The target is a Mut7-C RNase domain-containing protein from the archaeal order Methanomassiliicoccales. Its sequence, possibly a single domain of the protein, is: MRSAPRFLADEMLGSLARWLRMMGYDTAYARDVTDAEVLRRARAEGRTVLTRDHQLAKRAGEQGLLVESDDLEDQLIQVSTTLGLSFEESYTRCTICNGELRNATLEEGARAPPRVRESQERLYVCQECGQLYWRGSHWSRIVERLERMLELRCGSSPR

The site spans helices, strands and loops, and faces the second and third helices of an 88-residue minibinder, which starts as: QTAAEAFDAEVARMSPLERFQTASFLMGEASMQILEAGSDELREQAEELERLQRQMKSLREKFEANGGLTEEEQAELRQILREVYAMQ

The predicted pose of the binder on its target:
């Protein structure tokens, strides 16, 4: 089975990186580093470089993807179409730190504030930073928006 | 009293566990708000949130290991709460 693509997003693509993590893709975010370091890391870790910089994309060669639009939805459509990405909620990663999520324990769920407790069966914790996630109204709107974007892309049918 | 001052007063009455719970909720709200906004202009907020999350994780580990927090650690947790509240 082919492993899922892994990404290294440059400084200009923070929002794209967070949305790719939401989709379940390991997406590193580079800031305050040289292009040479970006390329070195991408090669060492087997990551596709996402950038709006034409020269960096050219230098990355087969590991580079030039992100053509400055609009987030267009960016997600381009990357998803080019690489055949899909979305499944069970694989969502921490959108802030890129860590893997786990199900919250019963004790962790019981400690949630009242309005969060109704979603406690879908409560997740980032294994790296401890960030709590739940399937509330924000989550639902994000999932609907993401599913809508993936339905619009050409050449993909992740149903 | 301002909303921020009212929040500080509320936090002062919380136990350490209640503070961790409140911070976790506010950070979760903030992370989803940042994602939903979809703006690269929120990069600094996202980075600050990550820093705060890691600091809180460290404090949580100390709390669990030691059965409590020192006065300095309690002050750190209250500051985290003020900072994440300000993100709302």
């Amino acid at each position: 089975m082919r492993s899922a693509p892994r990404f290294l997003a440059d400084e200009m693509l923070g929002s794209l990186a967070r949305w790719l993590r939401m989709m379940g893709y390991d997406t590193a975010y580079a800031r305050d580093v040289t292009d040479a370091e970006v390329l070195r890391r991408a090669r060492a870790e087997g990551r596709t470089v996402l950038t709006r910089d034409h020269q960096l994309a050219k230098r990355a060669g087969e590991q580079g993807l030039l992100v053509e639009s400055d609009d987030l939805e267009d960016q997600l459509i381009q990357v998803s179409t080019t690489l055949g990405l899909s979305f499944e909620e069970s694989y969502t990663r921490c959108t802030i730190c890129n860590g893997e999520l786990r199900n919250a324990t019963l004790e962790e769920g019981a400690r949630a504030p009242p309005r969060v407790r109704e979603s406690q069966e879908r409560l997740y914790v980032c294994q790296e930073c401890g960030q709590l996630y739940w399937r509330g109204s924000h989550w639902s709107r994000i999932v609907e928006r993401l599913e809508r974007m993936l339905e619009l892309r050409c050449g993909s049918s992740p149903r | 009293q301002t909303a921020a001052e009212a929040f500080d007063a509320e936090v002062a009455r919380m136990s350490p566990l209640e503070r961790f719970q409140t911070a976790s909720f506010l950070m979760g709200e903030a992370s989803m708000q940042i994602l939903e906004a979809g703006s690269d202009e929120l990069r600094e907020q996202a980075e600050e949130l990550e820093r705060l999350q890691r600091q809180m994780k460290s404090l949580r580990e100390k709390f669990e290991a030691n059965g409590g927090l020192t006065e300095e650690e309690q002050a750190e947790l209250r500051q985290i709460l003020r900072e994440v509240y300000a993100m709302q």

On the target, that surface mixes hydrophobic residues such as W19, I96 and W134 with arginines such as R18, R31 and R141. Every structure and outcome here is a computational prediction rather than a measurement. Each variant is built on, and compared with, the best design so far, called the reference.

The first variant makes two changes in the binder's third helix, R43F and L49W. R43 forms a salt bridge with target E11 and rests against Y29, while L49 touches target I96. Under these changes, predicted affinity goes down. F43 keeps the Y29 contact, and W49 stays on I96 while hydrogen bonding to target Q131. The lost salt bridge is a plausible cause, though the bulky tryptophan could contribute.

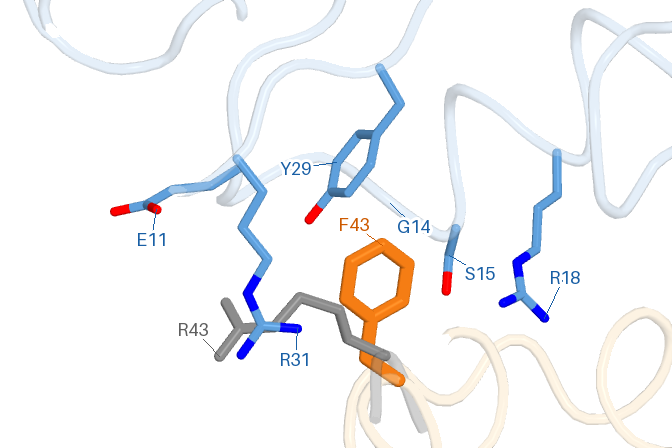
R43F near target E11 and Y29, with the old side chain in gray, the new one in orange and target residues in blue. The close-ups each come from a single predicted structure, whose polar contacts are dashed; the text counts only contacts that most of the models share.

Next come M32L and D40H. M32, in the second helix, lies against target Y133 and H138, and D40, in the third, hydrogen bonds to the backbone of target S15. Together they have a neutral influence on predicted binding, and neither is kept. L32 meets target Y133, W139 and I142, while H40 only grazes M12. Leucine seems an adequate hydrophobic substitute.

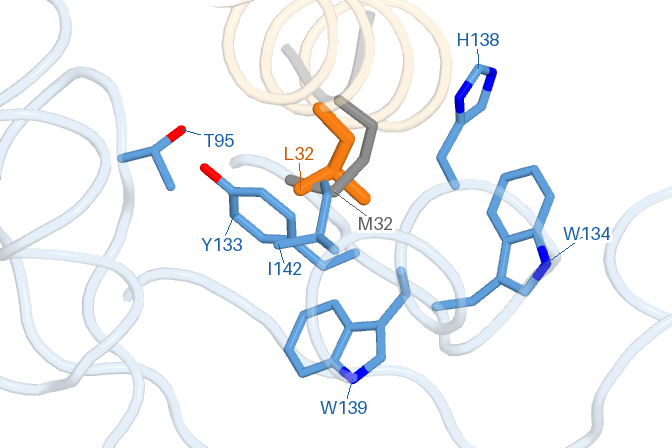
M32L among target Y133, H138, W139 and I142.

A46V enlarges a third-helix residue that sits against target R18. Introducing it is expected to leave binding intact, and the reference stays. Valine touches the same arginine, so its extra carbons apparently add little.

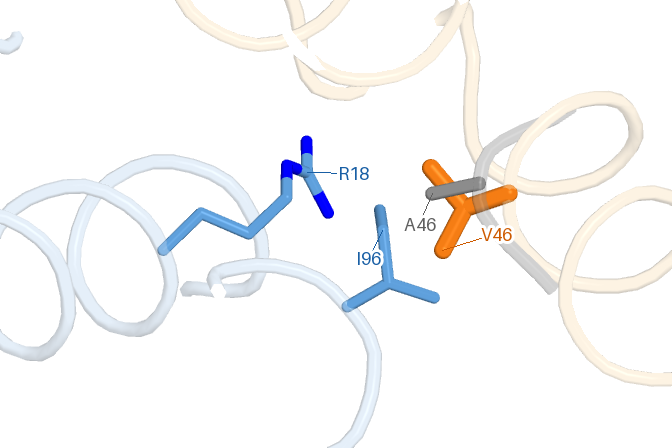
A46V beside target R18 and I96.

I34V trims a second-helix residue that also leans on target R18. This change leaves predicted affinity as is and is not kept. Valine hardly reaches the arginine, suggesting that this contact is dispensable.

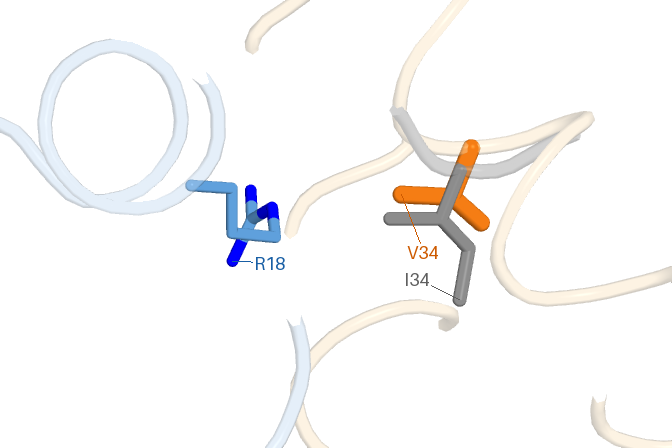
I34V beside target R18.

M27T and G28L alter the middle of the second helix, where M27 brushes target Q131 and G28 lightly touches Q131, L132 and W134. Carrying both, the modelled complex appears far less stable than the reference. The binder cannot be placed reliably on the target, so there are no contacts to explain the drop or single out either change.

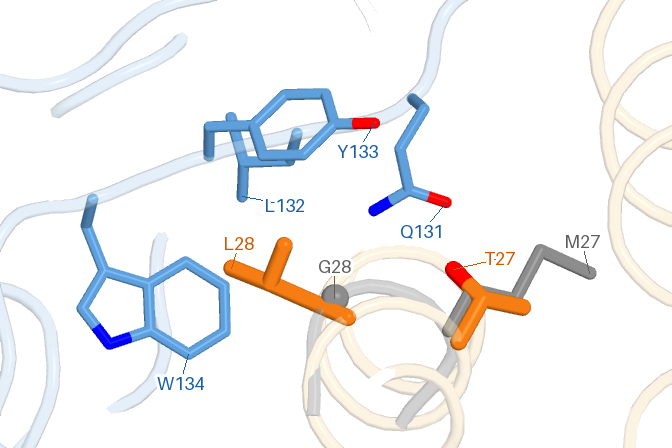
G28L and M27T, laid onto the earlier design's pose, near target Q131, L132, Y133 and W134.

In the third helix, E47R reverses a charge paired with target R31, and E50D shortens a side chain lying against target I96 and C97. The computed verdict is reduced binding. R47 finds no lasting partner, and D50 only skims target R18 and I96. Losing both the salt bridge and the longer side chain's reach probably accounts for it, in unknown shares.

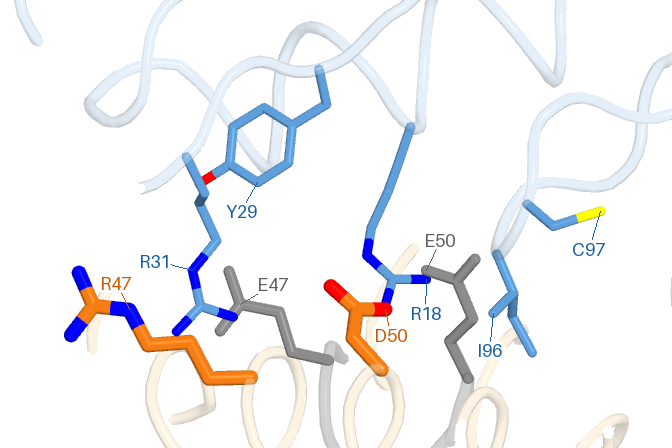
E47R and E50D near target R18, R31, I96 and C97.

G28S comes with E36S, both in the second helix. While G28 makes only glancing contacts, E36 hydrogen bonds to target H138, forms a salt bridge with R141 and touches I142. Under this pair, predicted affinity goes down sharply. S28 bonds to the backbone of target L132 and meets W134, but S36 loses both H138 and R141. That loss is the likelier culprit, although neither change is tested alone.

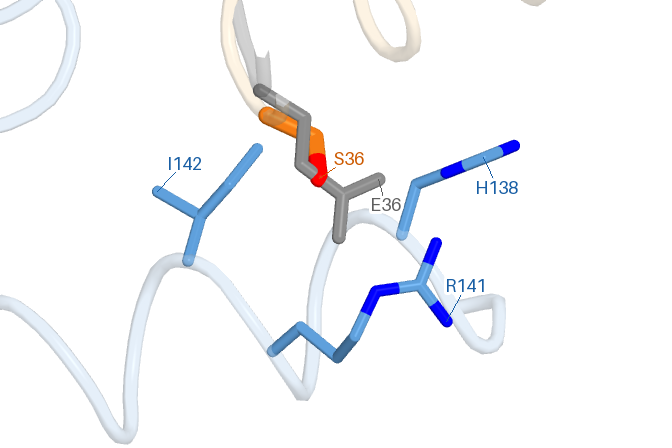
E36S near target H138, R141 and I142.

The next variant combines S24A and G28Y. S24 rests on target L132, one helical turn from the glycine and its faint contacts. These changes within the binding region are predicted to favor binding, and the variant becomes the reference. Y28 lies against target Y133 and W134 and hydrogen bonds to the W134 backbone, while the backbone of A24 bonds to target Q131. Binder E29 also gains a hydrogen bond to target H138. Tyrosine may suit this spot by offering both a ring and a hydroxyl, unlike leucine or serine, but each of the three came with a different second change.

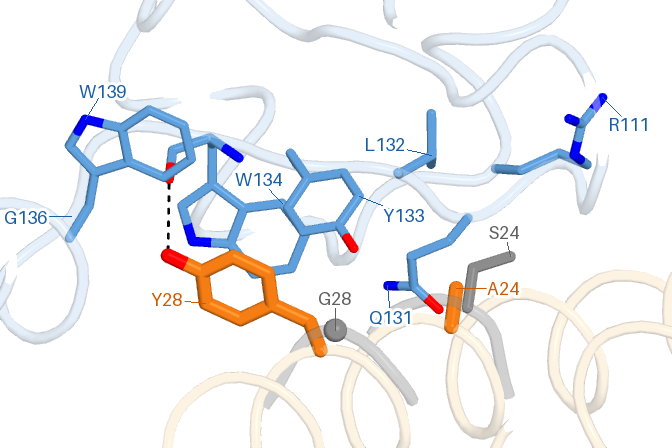
G28Y and S24A along target Q131, L132, Y133 and W134.

I34H puts a polar ring where isoleucine meets target R18. Introducing it is predicted to lower binding greatly. Histidine scarcely touches R18, but the same was true of the harmless valine, so that lost contact is no explanation. Perhaps the ring's shape or polarity fits poorly here.

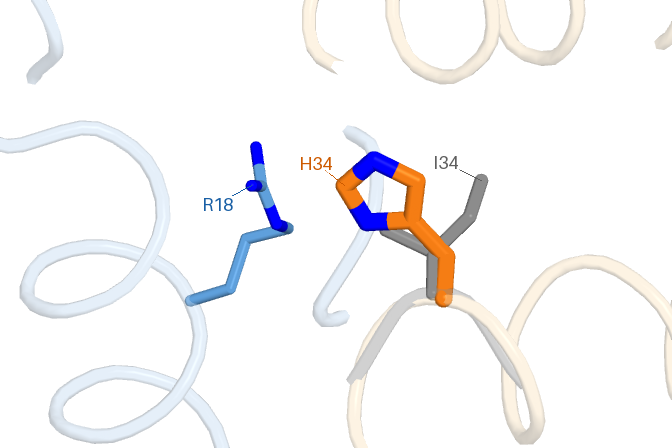
I34H beside target R18.

L42D places a charge in the third helix, at a position with no consistent target contact. It improves predicted affinity and joins the reference. D42 has no steady partner on the target either, but elsewhere binder Q21 gains contact with target P113, F25 with target V116, and S31 with target Q131. The effect may be indirect, through a shift in the helices or attraction to an arginine-rich site; the contacts leave this open.

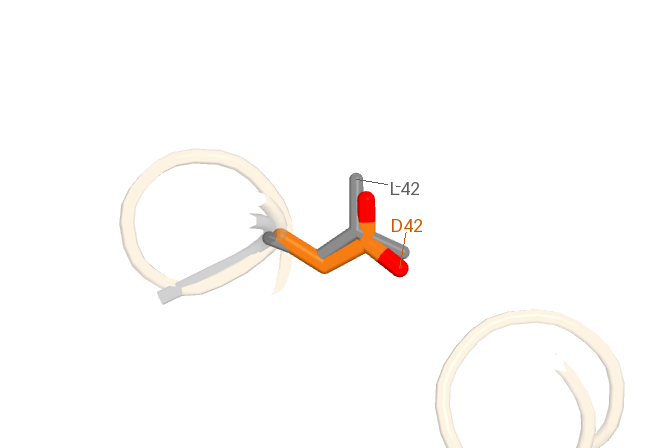
L42D, with no target residue close enough to be drawn.

Q21F and F25Y sit early in the second helix. Q21 hydrogen bonds to the backbone of target A110 and lies along R111 to P113, while F25 nestles among target P113, V116 and W134. With both changes, the modelled complex appears much less stable than the reference. F21 keeps its neighbors but loses the hydrogen bond, and Y25 retains only W134. Removing a polar anchor and adding a hydroxyl to a hydrophobic patch could each be costly.

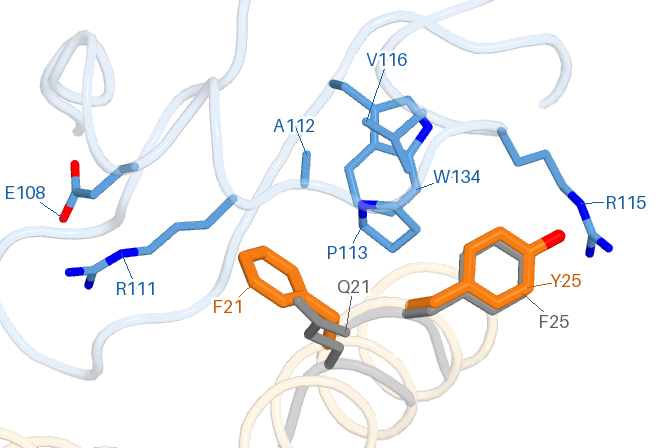
Q21F and F25Y near target R111, P113, V116 and W134.

K57Y replaces a third-helix lysine that runs along the target loop at E128 and C129. The verdict is unchanged predicted binding, so lysine stays. Tyrosine touches target G130 instead, and binder Q53 trades its hydrogen bond with target Q131 for bonds to the loop backbone, apparently an even exchange.

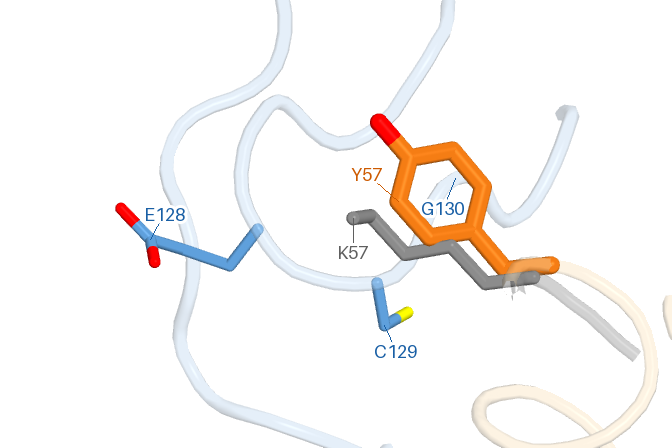
K57Y beside target E128, C129 and G130.

K57R swaps the same lysine while preserving its charge. Under this change, predicted affinity holds steady, as does the reference. Arginine bonds to the backbone of target E128 and touches C129. The position seems to accept quite different large side chains.

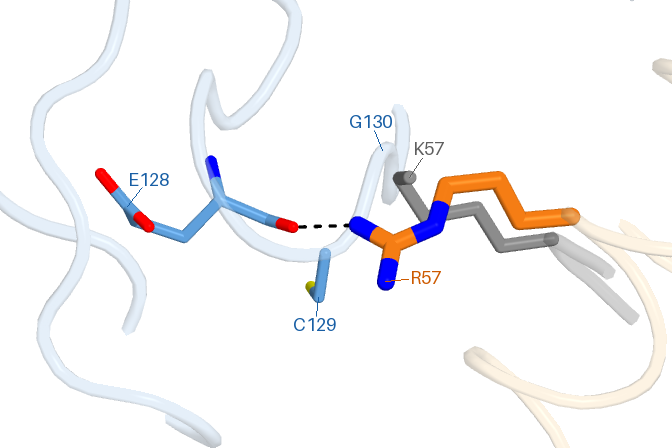
K57R beside target E128, C129 and G130.

A24Q and L35Y follow, both in the second helix. A24 now only brushes target R111 and L132, whereas L35 is tucked among target R18, W19, M22 and I142. This pair is predicted to disfavor binding, even though both new residues add contacts. Q24 hydrogen bonds to target Q131 and L132, and Y35 reaches target T95 and bonds to the R18 backbone. However, binder S31, E36 and E50 each lose an interaction, hinting that the larger side chains disturb the surrounding fit.

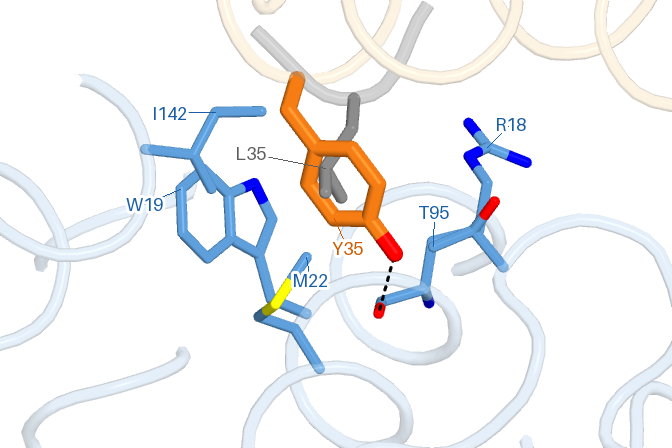
L35Y among target R18, W19, M22, T95 and I142.

G38D alters the loop between the two binding helices, where the glycine backbone bonds to target S15. Introducing it is expected to leave binding intact, and it is not carried forward. D38 hydrogen bonds to target W19, touches L72 and forms a salt bridge with R145. Those gains may be offset by lost hydrogen bonds, including the one to S15 and one from binder E36 to R145.

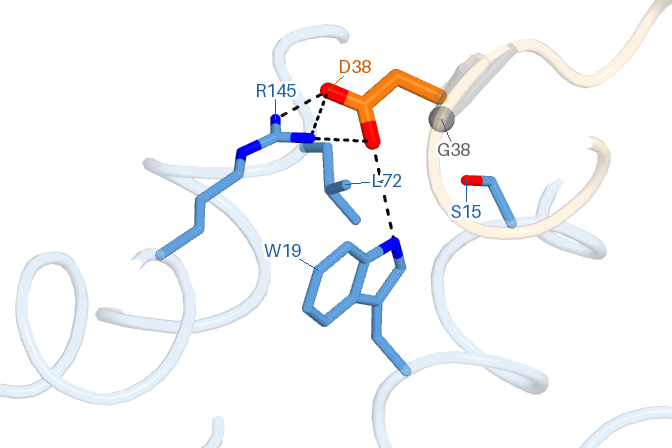
G38D near target S15, W19, L72 and R145.

I34A cuts the isoleucine beside target R18 down to a methyl group. It leaves predicted affinity about where it was, and isoleucine stays. Like valine, alanine hardly touches R18, suggesting that a nonpolar side chain here need not be large.

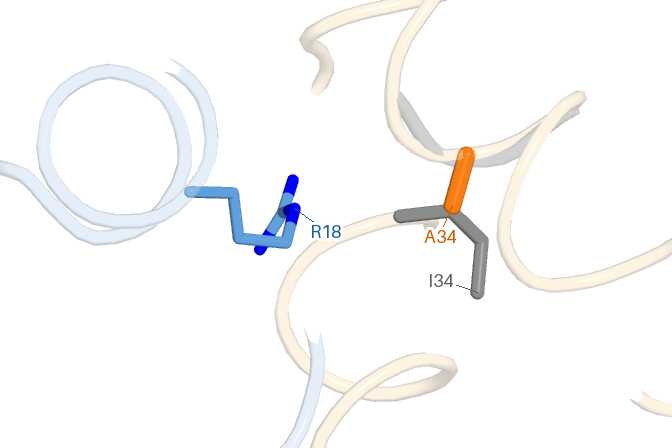
I34A beside target R18.

A24T and Q53M change one residue on each binding helix. A24 grazes target R111 and L132, and Q53 lies against target C129 and Q131, hydrogen bonding to the latter. Carrying both, the modelled complex appears more stable than the reference, and the variant takes its place. T24 settles against target L132 and makes a backbone hydrogen bond to Q131. M53 gives up glutamine's hydrogen bond but keeps both neighbors and adds target I96. Better hydrophobic packing is a reasonable explanation, though the credit cannot be divided.

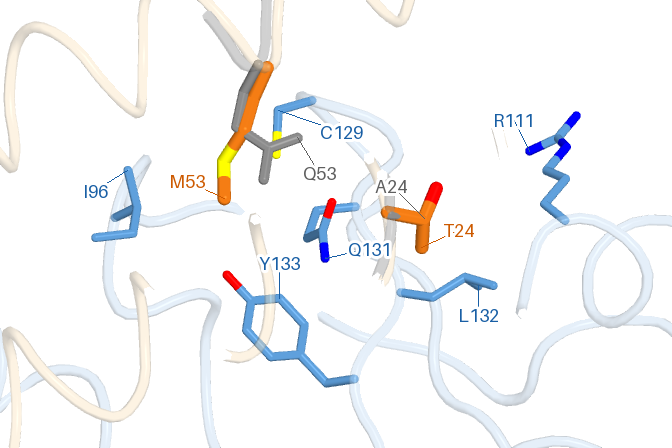
Q53M and A24T near target I96, C129, Q131 and L132.

That variant is the best overall, and is predicted to bind far better than the starting design. It carries S24T, G28Y, L42D and Q53M: QTAAEAFDAEVARMSPLERFQTATFLMYEASMQILEAGSDEDREQAEELERLMRQMKSLREKFEANGGLTEEEQAELRQILREVYAMQ

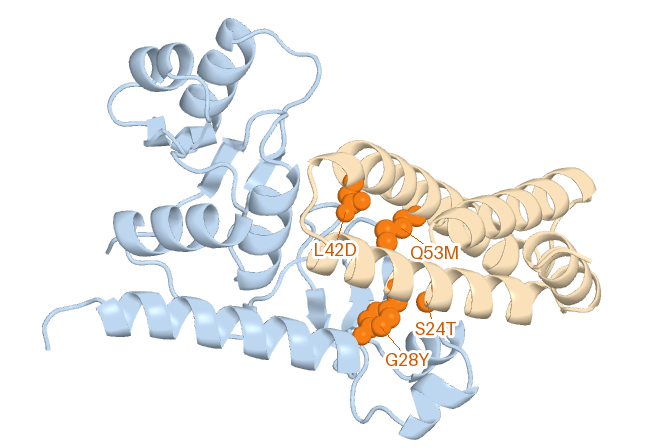
The final complex, with the target in pale blue, the binder in pale orange and side chains that differ from the start as orange spheres.

The predictions favor a binder whose second helix supplies a well-fitted hydrophobic face: F25 against target P113, V116 and W134, Y28 along Y133 and W134, methionine or leucine at 32, and L35 beside target W19 and M22. Threonine at 24 and methionine at 53 are favored as a pair around target Q131. Polar anchors frame this face, with binder Q21 bonding to target A110, and binder E36, R43 and E47 meeting target R141, E11 and R31, respectively. Binder E50 covers target I96 and C97, and aspartate is preferred to leucine at 42 despite lacking a steady contact.

Binder positions 38, 46 and 57 tolerate the substitutions tried, and 34 accepts smaller nonpolar residues. The predictions argue against histidine at 34 and, on the less certain evidence of paired changes, against stripping the polar anchors, shortening E50, or putting tyrosine at 25 or 35. Extra contacts alone do not ensure better predicted binding, especially when they displace existing ones.